# Binder design review: an NlpC/P60 domain-containing protein from Aureispira

Target sequence: MQKSTVNLFVLLISSLLFFNSCQTTRSTSTSTKYKKVSAETALRQGLIKDAEKYKGIKYKYAGKDPKGFDCSGFTYYVCSKHDIKLSGNSGSQSKQGTEVPISKVKPGDLLFFGRNGRAGKIQHVGIVYKNTSEGLYMIHSSSKRGIVIDNVTSSKYWKPRLLFAKTVLDLKGKS

Starting minibinder: QNSNVKFSESDLPAILDEFGELSLKLENALKKGNRDPEEEEEIQKDADEVIKMIAEVSPEKAREDREILRELLQ

All structures and outcomes described here are computed rather than measured, and real binding may differ.

## Candidate 1: Asp11Trp

Binder Asp11, in the first helix, lies against target Lys156 and hydrogen-bonds to its backbone. There is reason to expect that Asp11Trp makes binding to the target much weaker. The variant has no reliable placement on the target, so its contacts cannot be read. A plausible cause is that tryptophan cannot reproduce the carboxylate's hydrogen bond. The starting design remains the current lead.

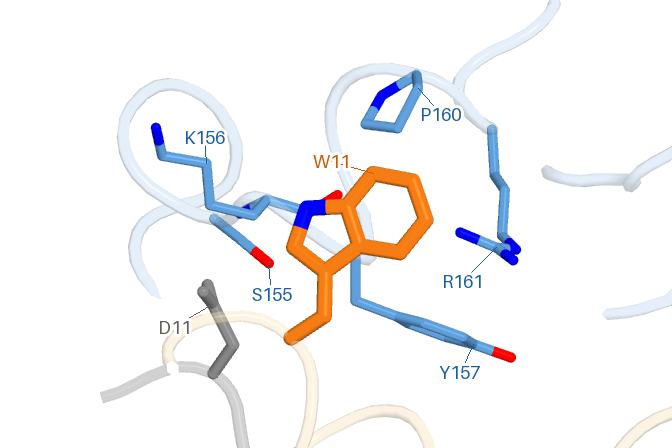
Asp11Trp near target Ser155, Lys156 and Tyr157, with the old side chain in gray, the new one in orange and target residues in blue. The close-ups each come from a single predicted structure, whose polar contacts are dashed; some don't hold up in repeat predictions, and the text doesn't count them.

## Candidate 2: Leu16Glu and Glu21Leu

Both swaps are in the binder's first helix. Leu16 touches target Lys144, while Glu21 rests on target Tyr59 and makes a backbone hydrogen bond to target Ser143. Where these swaps are made, the binder's predicted affinity slips.

Glu16 forms a salt bridge with Lys144, and Leu21 keeps the contacts of the glutamate it replaces, so the contacts do not explain the decline. An exposed salt bridge often gains little over interactions with water, but neither swap can be singled out. Both are dropped.

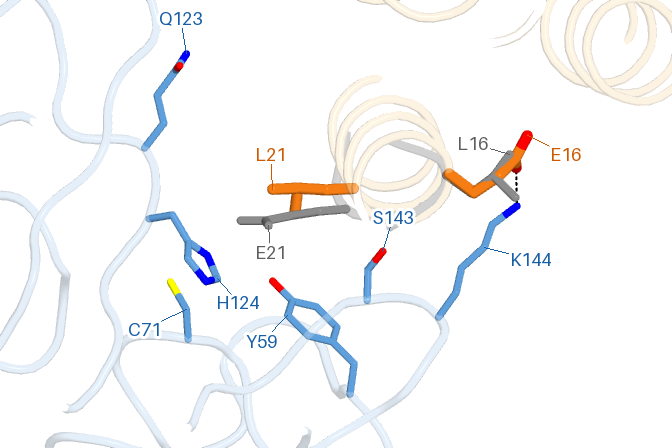
Glu21Leu and Leu16Glu, with target residues including Tyr59, Ser143 and Lys144.

## Candidate 3: Asp17Phe

Binder Asp17 reaches from the first helix into a target loop. It hydrogen-bonds to Ser142 and to the backbone of Lys144 and Arg145, makes a backbone hydrogen bond with Ser143, and forms a salt bridge with Arg145. Under Asp17Phe, the interface is predicted to become far weaker.

No dependable complex emerges. The loop appears to cradle a small, negatively charged group, and a phenyl ring supplies neither the charge nor the hydrogen-bond acceptors. Asp17 stays.

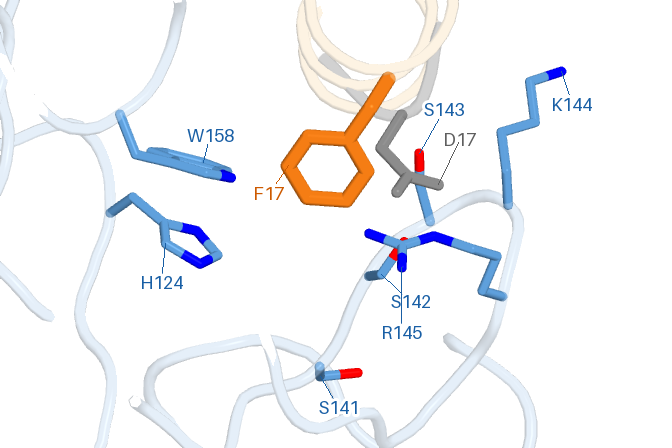
Asp17Phe beside the target stretch from Ser141 to Arg145, with His124 and Trp158.

## Candidate 4: Glu18Ala and Asp46Asn

Binder Glu18, in the first helix, and Asp46, in the second, both touch target Arg115 and form salt bridges with it. Glu18 also leans on target Tyr157 and hydrogen-bonds to it. There is reason to expect that these swaps together weaken binding severely.

The binder's position becomes uncertain. Removing both negative charges beside Arg115 may be responsible, as may the loss of Glu18's reach toward Tyr157. The pair does not separate these explanations, and neither swap is kept.

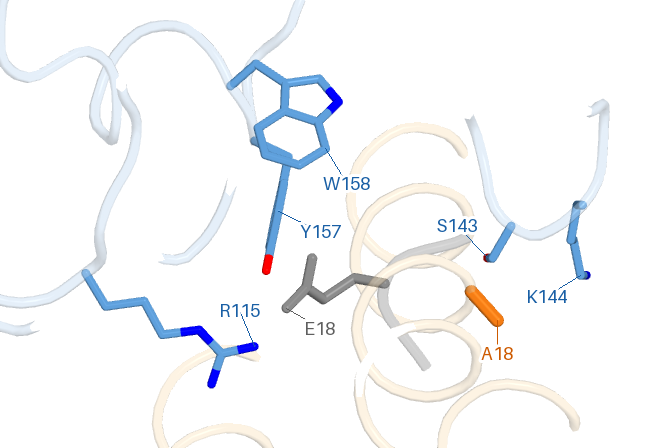
Glu18Ala, with target residues including Arg115, Tyr157 and Trp158.

## Candidate 5: Asn28Ile

Binder Asn28, late in the first helix, sits against target Tyr61 and hydrogen-bonds to it. Where Asn28Ile is made, the computed affinity falls steeply.

Ile28 still touches Tyr61 but makes no hydrogen bond. That loss may be only part of the reason: a branched, nonpolar side chain could also fit this tyrosine less well than one ending in a flat, polar group. The current lead is unchanged.

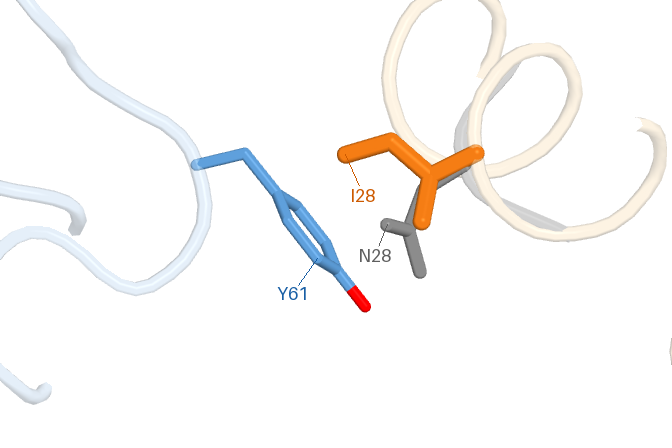
Asn28Ile next to target Tyr61.

## Candidate 6: Val50His

Binder Val50, in the second helix, only grazes target Arg115. Under Val50His, the modelled interface becomes stronger.

His50 lies against target Tyr157 and hydrogen-bonds to it. Nearby, binder Glu18 gains contact with target Trp158 and gives up its salt bridge with Arg115. The likely benefit is that histidine reaches farther than valine and offers the tyrosine both a ring surface and a polar partner. The result also suggests that this particular salt bridge is dispensable. This candidate becomes the current lead.

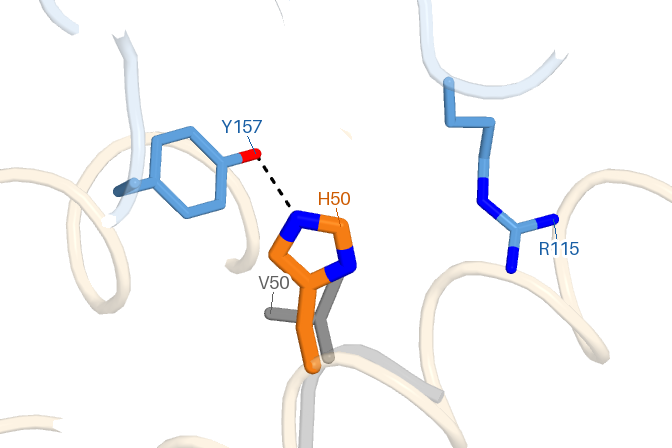
Val50His with target Arg115 and Tyr157.

## Candidate 7: Glu18Asp

In the current lead, binder Glu18 rests against target Tyr157 and Trp158. There is reason to expect that Glu18Asp makes binding much weaker.

Asp18 touches Tyr157 and hydrogen-bonds to it, but no longer reaches Trp158. Since the charge is unchanged, side-chain length probably matters here, with glutamate's extra methylene helping it fit against the aromatic pair. The new hydrogen bond evidently does not compensate, and Glu18 is retained.

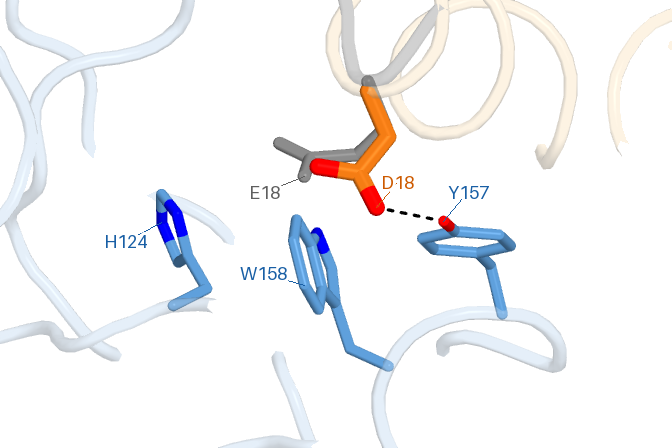
Glu18Asp with target His124, Tyr157 and Trp158.

## Candidate 8: Asp17Gln and Asn28Phe

Binder Asp17 holds the target loop from Ser142 to Arg145 through hydrogen bonds and its salt bridge. Binder Asn28 touches target Tyr61, though without a hydrogen bond in the current lead. Where both swaps are made, predicted affinity drops sharply.

The variant finds no convincing binding position. Glutamine is polar, but it is longer than aspartate and uncharged, so it may fit the loop poorly. Phe28 could also contribute, and this pair cannot show how much. Both swaps are discarded.

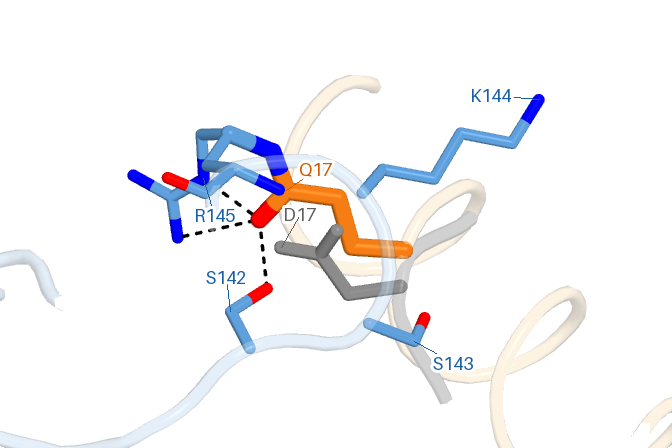
Asp17Gln with target Ser142, Ser143, Lys144 and Arg145.

## Candidate 9: Lys6Ser

Binder Lys6, in the loop before the first helix, makes a backbone hydrogen bond to target Lys156. Under Lys6Ser, the interface is expected to become neither stronger nor weaker.

Ser6 makes the same bond. An interaction through the main chain can survive a change of side chain, which probably explains the tolerance. The current lead keeps Lys6.

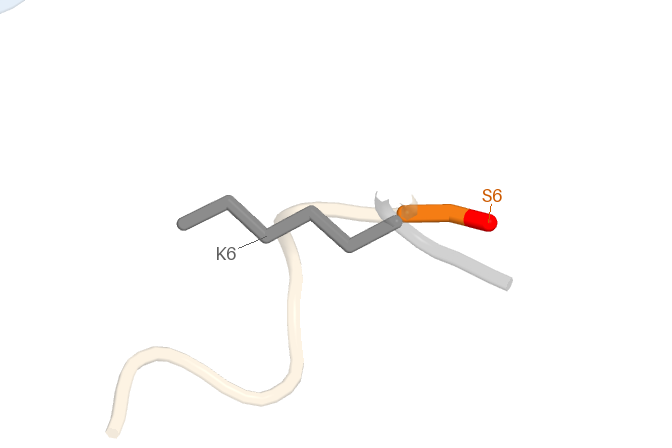
Lys6Ser, with no target residue close enough to be drawn.

## Candidate 10: Asp17His and Asp46Glu

Binder Asp17 engages the target's Ser142 to Arg145 loop. Binder Asp46 forms a salt bridge with target Arg115 and, in the current lead, a hydrogen bond with target Gln123. There is reason to expect that these swaps make binding far weaker.

No trustworthy arrangement of the complex is found. Glu46 preserves the charge but lengthens the side chain, while His17 replaces a compact anion with a ring. Position 17 is the stronger suspect, since every candidate that alters it loses its placement, but Asp46Glu is not cleared. Neither swap is carried forward.

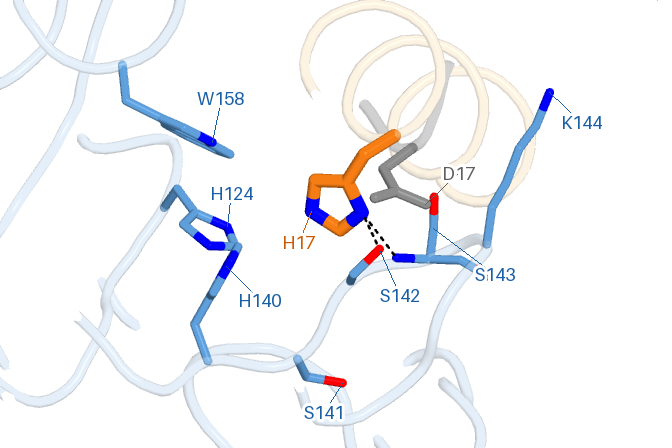
Asp17His with target His124, Trp158 and the stretch from His140 to Lys144.

## Candidate 11: Glu21Arg and Asn28His

In the current lead, binder Glu21 touches and hydrogen-bonds to target Tyr59, and makes its backbone bond to target Ser143. Binder Asn28 lies against target Tyr61. Where Glu21Arg and Asn28His are made together, the predicted affinity climbs.

Arg21 keeps the Tyr59 contact and the backbone bond but not the hydrogen bond to the tyrosine, and His28 stays against Tyr61. Binder Asp46 loses its hydrogen bond to target Gln123. These contacts offer no clear reason for the gain. Arginine and histidine both carry flat, polar groups that can sit well against aromatic rings, which may help, but neither swap can take the credit alone. Both join Val50His in the current lead.

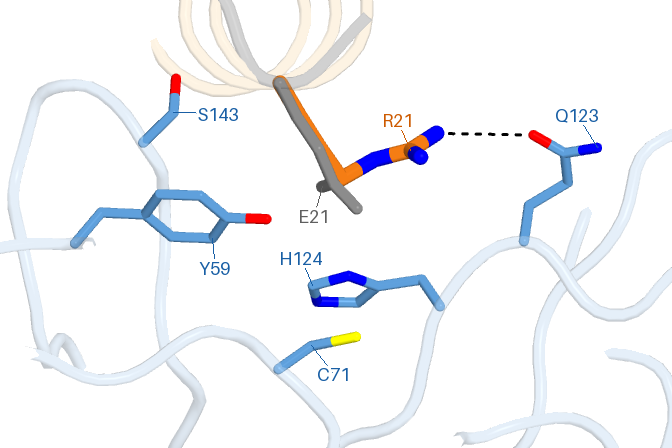
Glu21Arg, with target residues including Tyr59, Gln123 and Ser143.

## Candidate 12: Leu22Phe

Binder Leu22, in the first helix, has no consistent contact with the target. Under Leu22Phe, the computed interface stays about as strong as before.

Phe22 reaches target Gln123. Binder Arg21 gains a hydrogen bond to that residue's backbone, and binder Asp46 recovers its own bond to Gln123. These additions may merely replace interactions with water, a reminder that more contacts need not improve a design. The swap is not adopted.

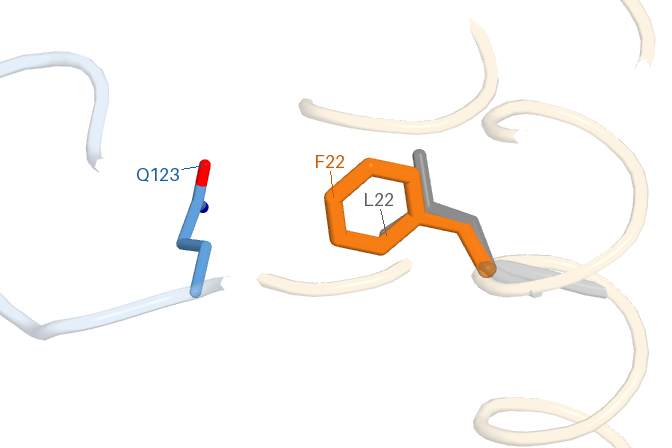
Leu22Phe beside target Gln123.

## Candidate 13: Leu24Ile

Binder Leu24, in the first helix, rests on target Tyr59. There is reason to expect that Leu24Ile makes binding neither stronger nor weaker.

Ile24 touches both Tyr59 and Tyr61 of the target, while binder Lys25 loses its contact with Tyr61. Coverage of the tyrosines seems to be redistributed rather than increased. Leu24 stays in the current lead.

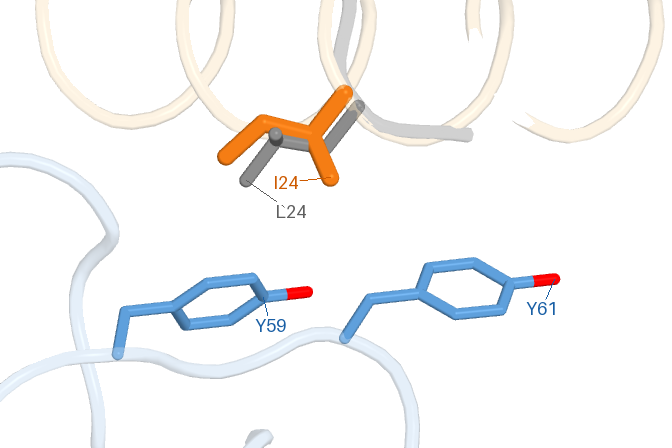
Leu24Ile with target Tyr59 and Tyr61.

## Candidate 14: Asp11Ala

Binder Asp11 still lies against target Lys156 and hydrogen-bonds to its backbone. Where Asp11Ala is made, the modelled affinity falls a long way.

As with tryptophan, the binder cannot be placed with confidence. Because a small replacement fares as poorly as a large one, crowding alone is an unlikely explanation. The shared loss is the carboxylate, whose hydrogen bond probably secures this end of the helix to the target. Asp11 is kept.

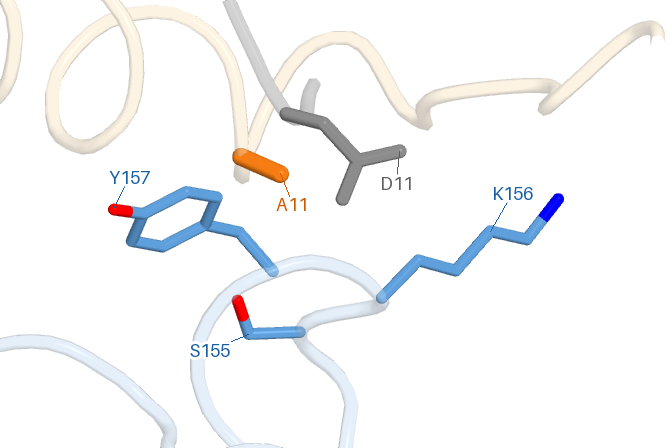
Asp11Ala laid onto the earlier design's pose, with target Ser155, Lys156 and Tyr157.

## Candidate 15: Glu38Lys

Binder Glu38, in the second helix, makes no lasting contact with the target. Under Glu38Lys, the strength of the interface is predicted to hold steady.

Lys38 also stays clear of the target, and the only contact lost is between binder Asp17 and the target's Lys144, where they had packed together. The position is probably too far from the interface for a charge reversal to matter. The current lead keeps Glu38.

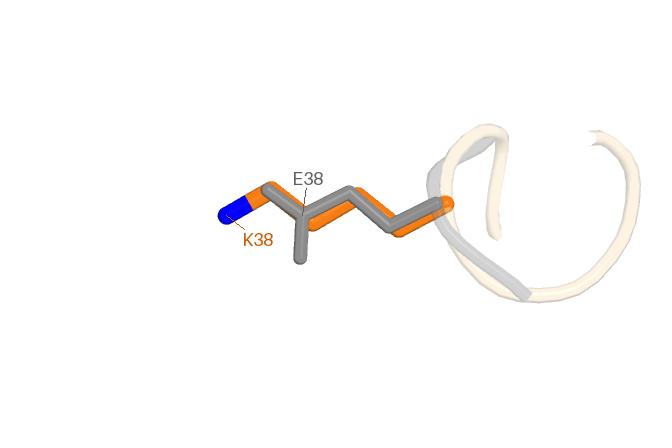
Glu38Lys, with no target residue near enough to be drawn.

## Candidate 16: Lys25Val

Binder Lys25, in the first helix, lies along target Tyr61. There is reason to expect that Lys25Val leaves binding about the same.

Val25 only brushes Tyr61, while binder Asp46 settles against target Arg115 and regains its hydrogen bond to target Gln123. Either these changes offset each other or Lys25 contributes little, as Leu24Ile also hints. The swap is not taken up.

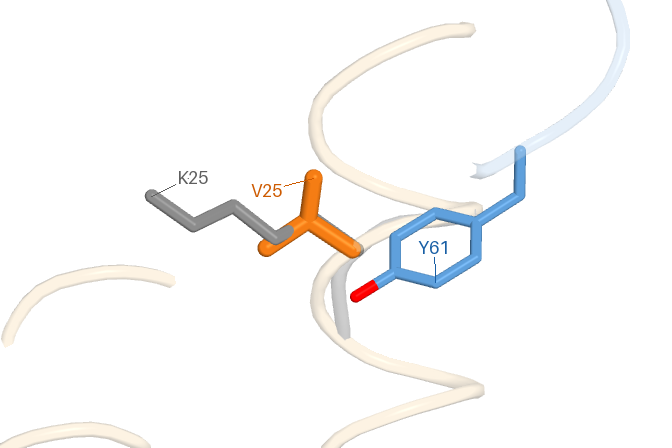
Lys25Val next to target Tyr61.

## The resulting design

The best design overall is candidate 11, which carries Glu21Arg, Asn28His and Val50His. Its interface is modelled with confidence, and it is predicted to bind far better than the starting design.

Final sequence: QNSNVKFSESDLPAILDEFGRLSLKLEHALKKGNRDPEEEEEIQKDADEHIKMIAEVSPEKAREDREILRELLQ

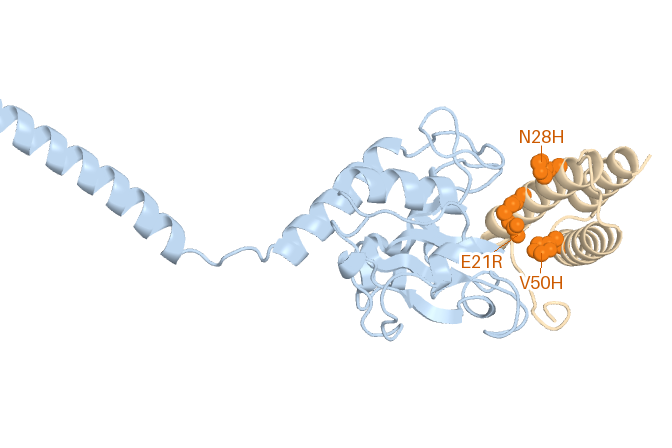
The whole final complex, with the target in pale blue, the binder in pale orange and the side chains that differ from the start as orange spheres.

## What this target wants from a binder

The predictions favor keeping three acidic residues in the binder's first helix. Asp11 bonds to the backbone of target Lys156, Asp17 fits the target loop from Ser142 to Arg145, and Glu18 is long enough to reach target Tyr157 and Trp158. Nonpolar swaps at 11, larger uncharged residues at 17 and shorter side chains at 18 all appear best avoided.

Around target Tyr157, the predictions favor histidine at binder position 50, alongside the nonpolar contacts of Phe7, Ala14, Ile15 and Met53. At target Tyr59 and Tyr61, they favor binder Arg21 and His28 as a pair, with leucine or isoleucine at 24, and they disfavor isoleucine at 28.

The binder's second helix supplies negative charge, with Glu42 meeting target Lys121, and Asp46 and Glu49 meeting target Arg115. None of these is changed on its own, so keeping them is a cautious choice rather than a demonstrated need. Binder positions 6, 22, 25 and 38 tolerate the swaps tried, with no predicted gain.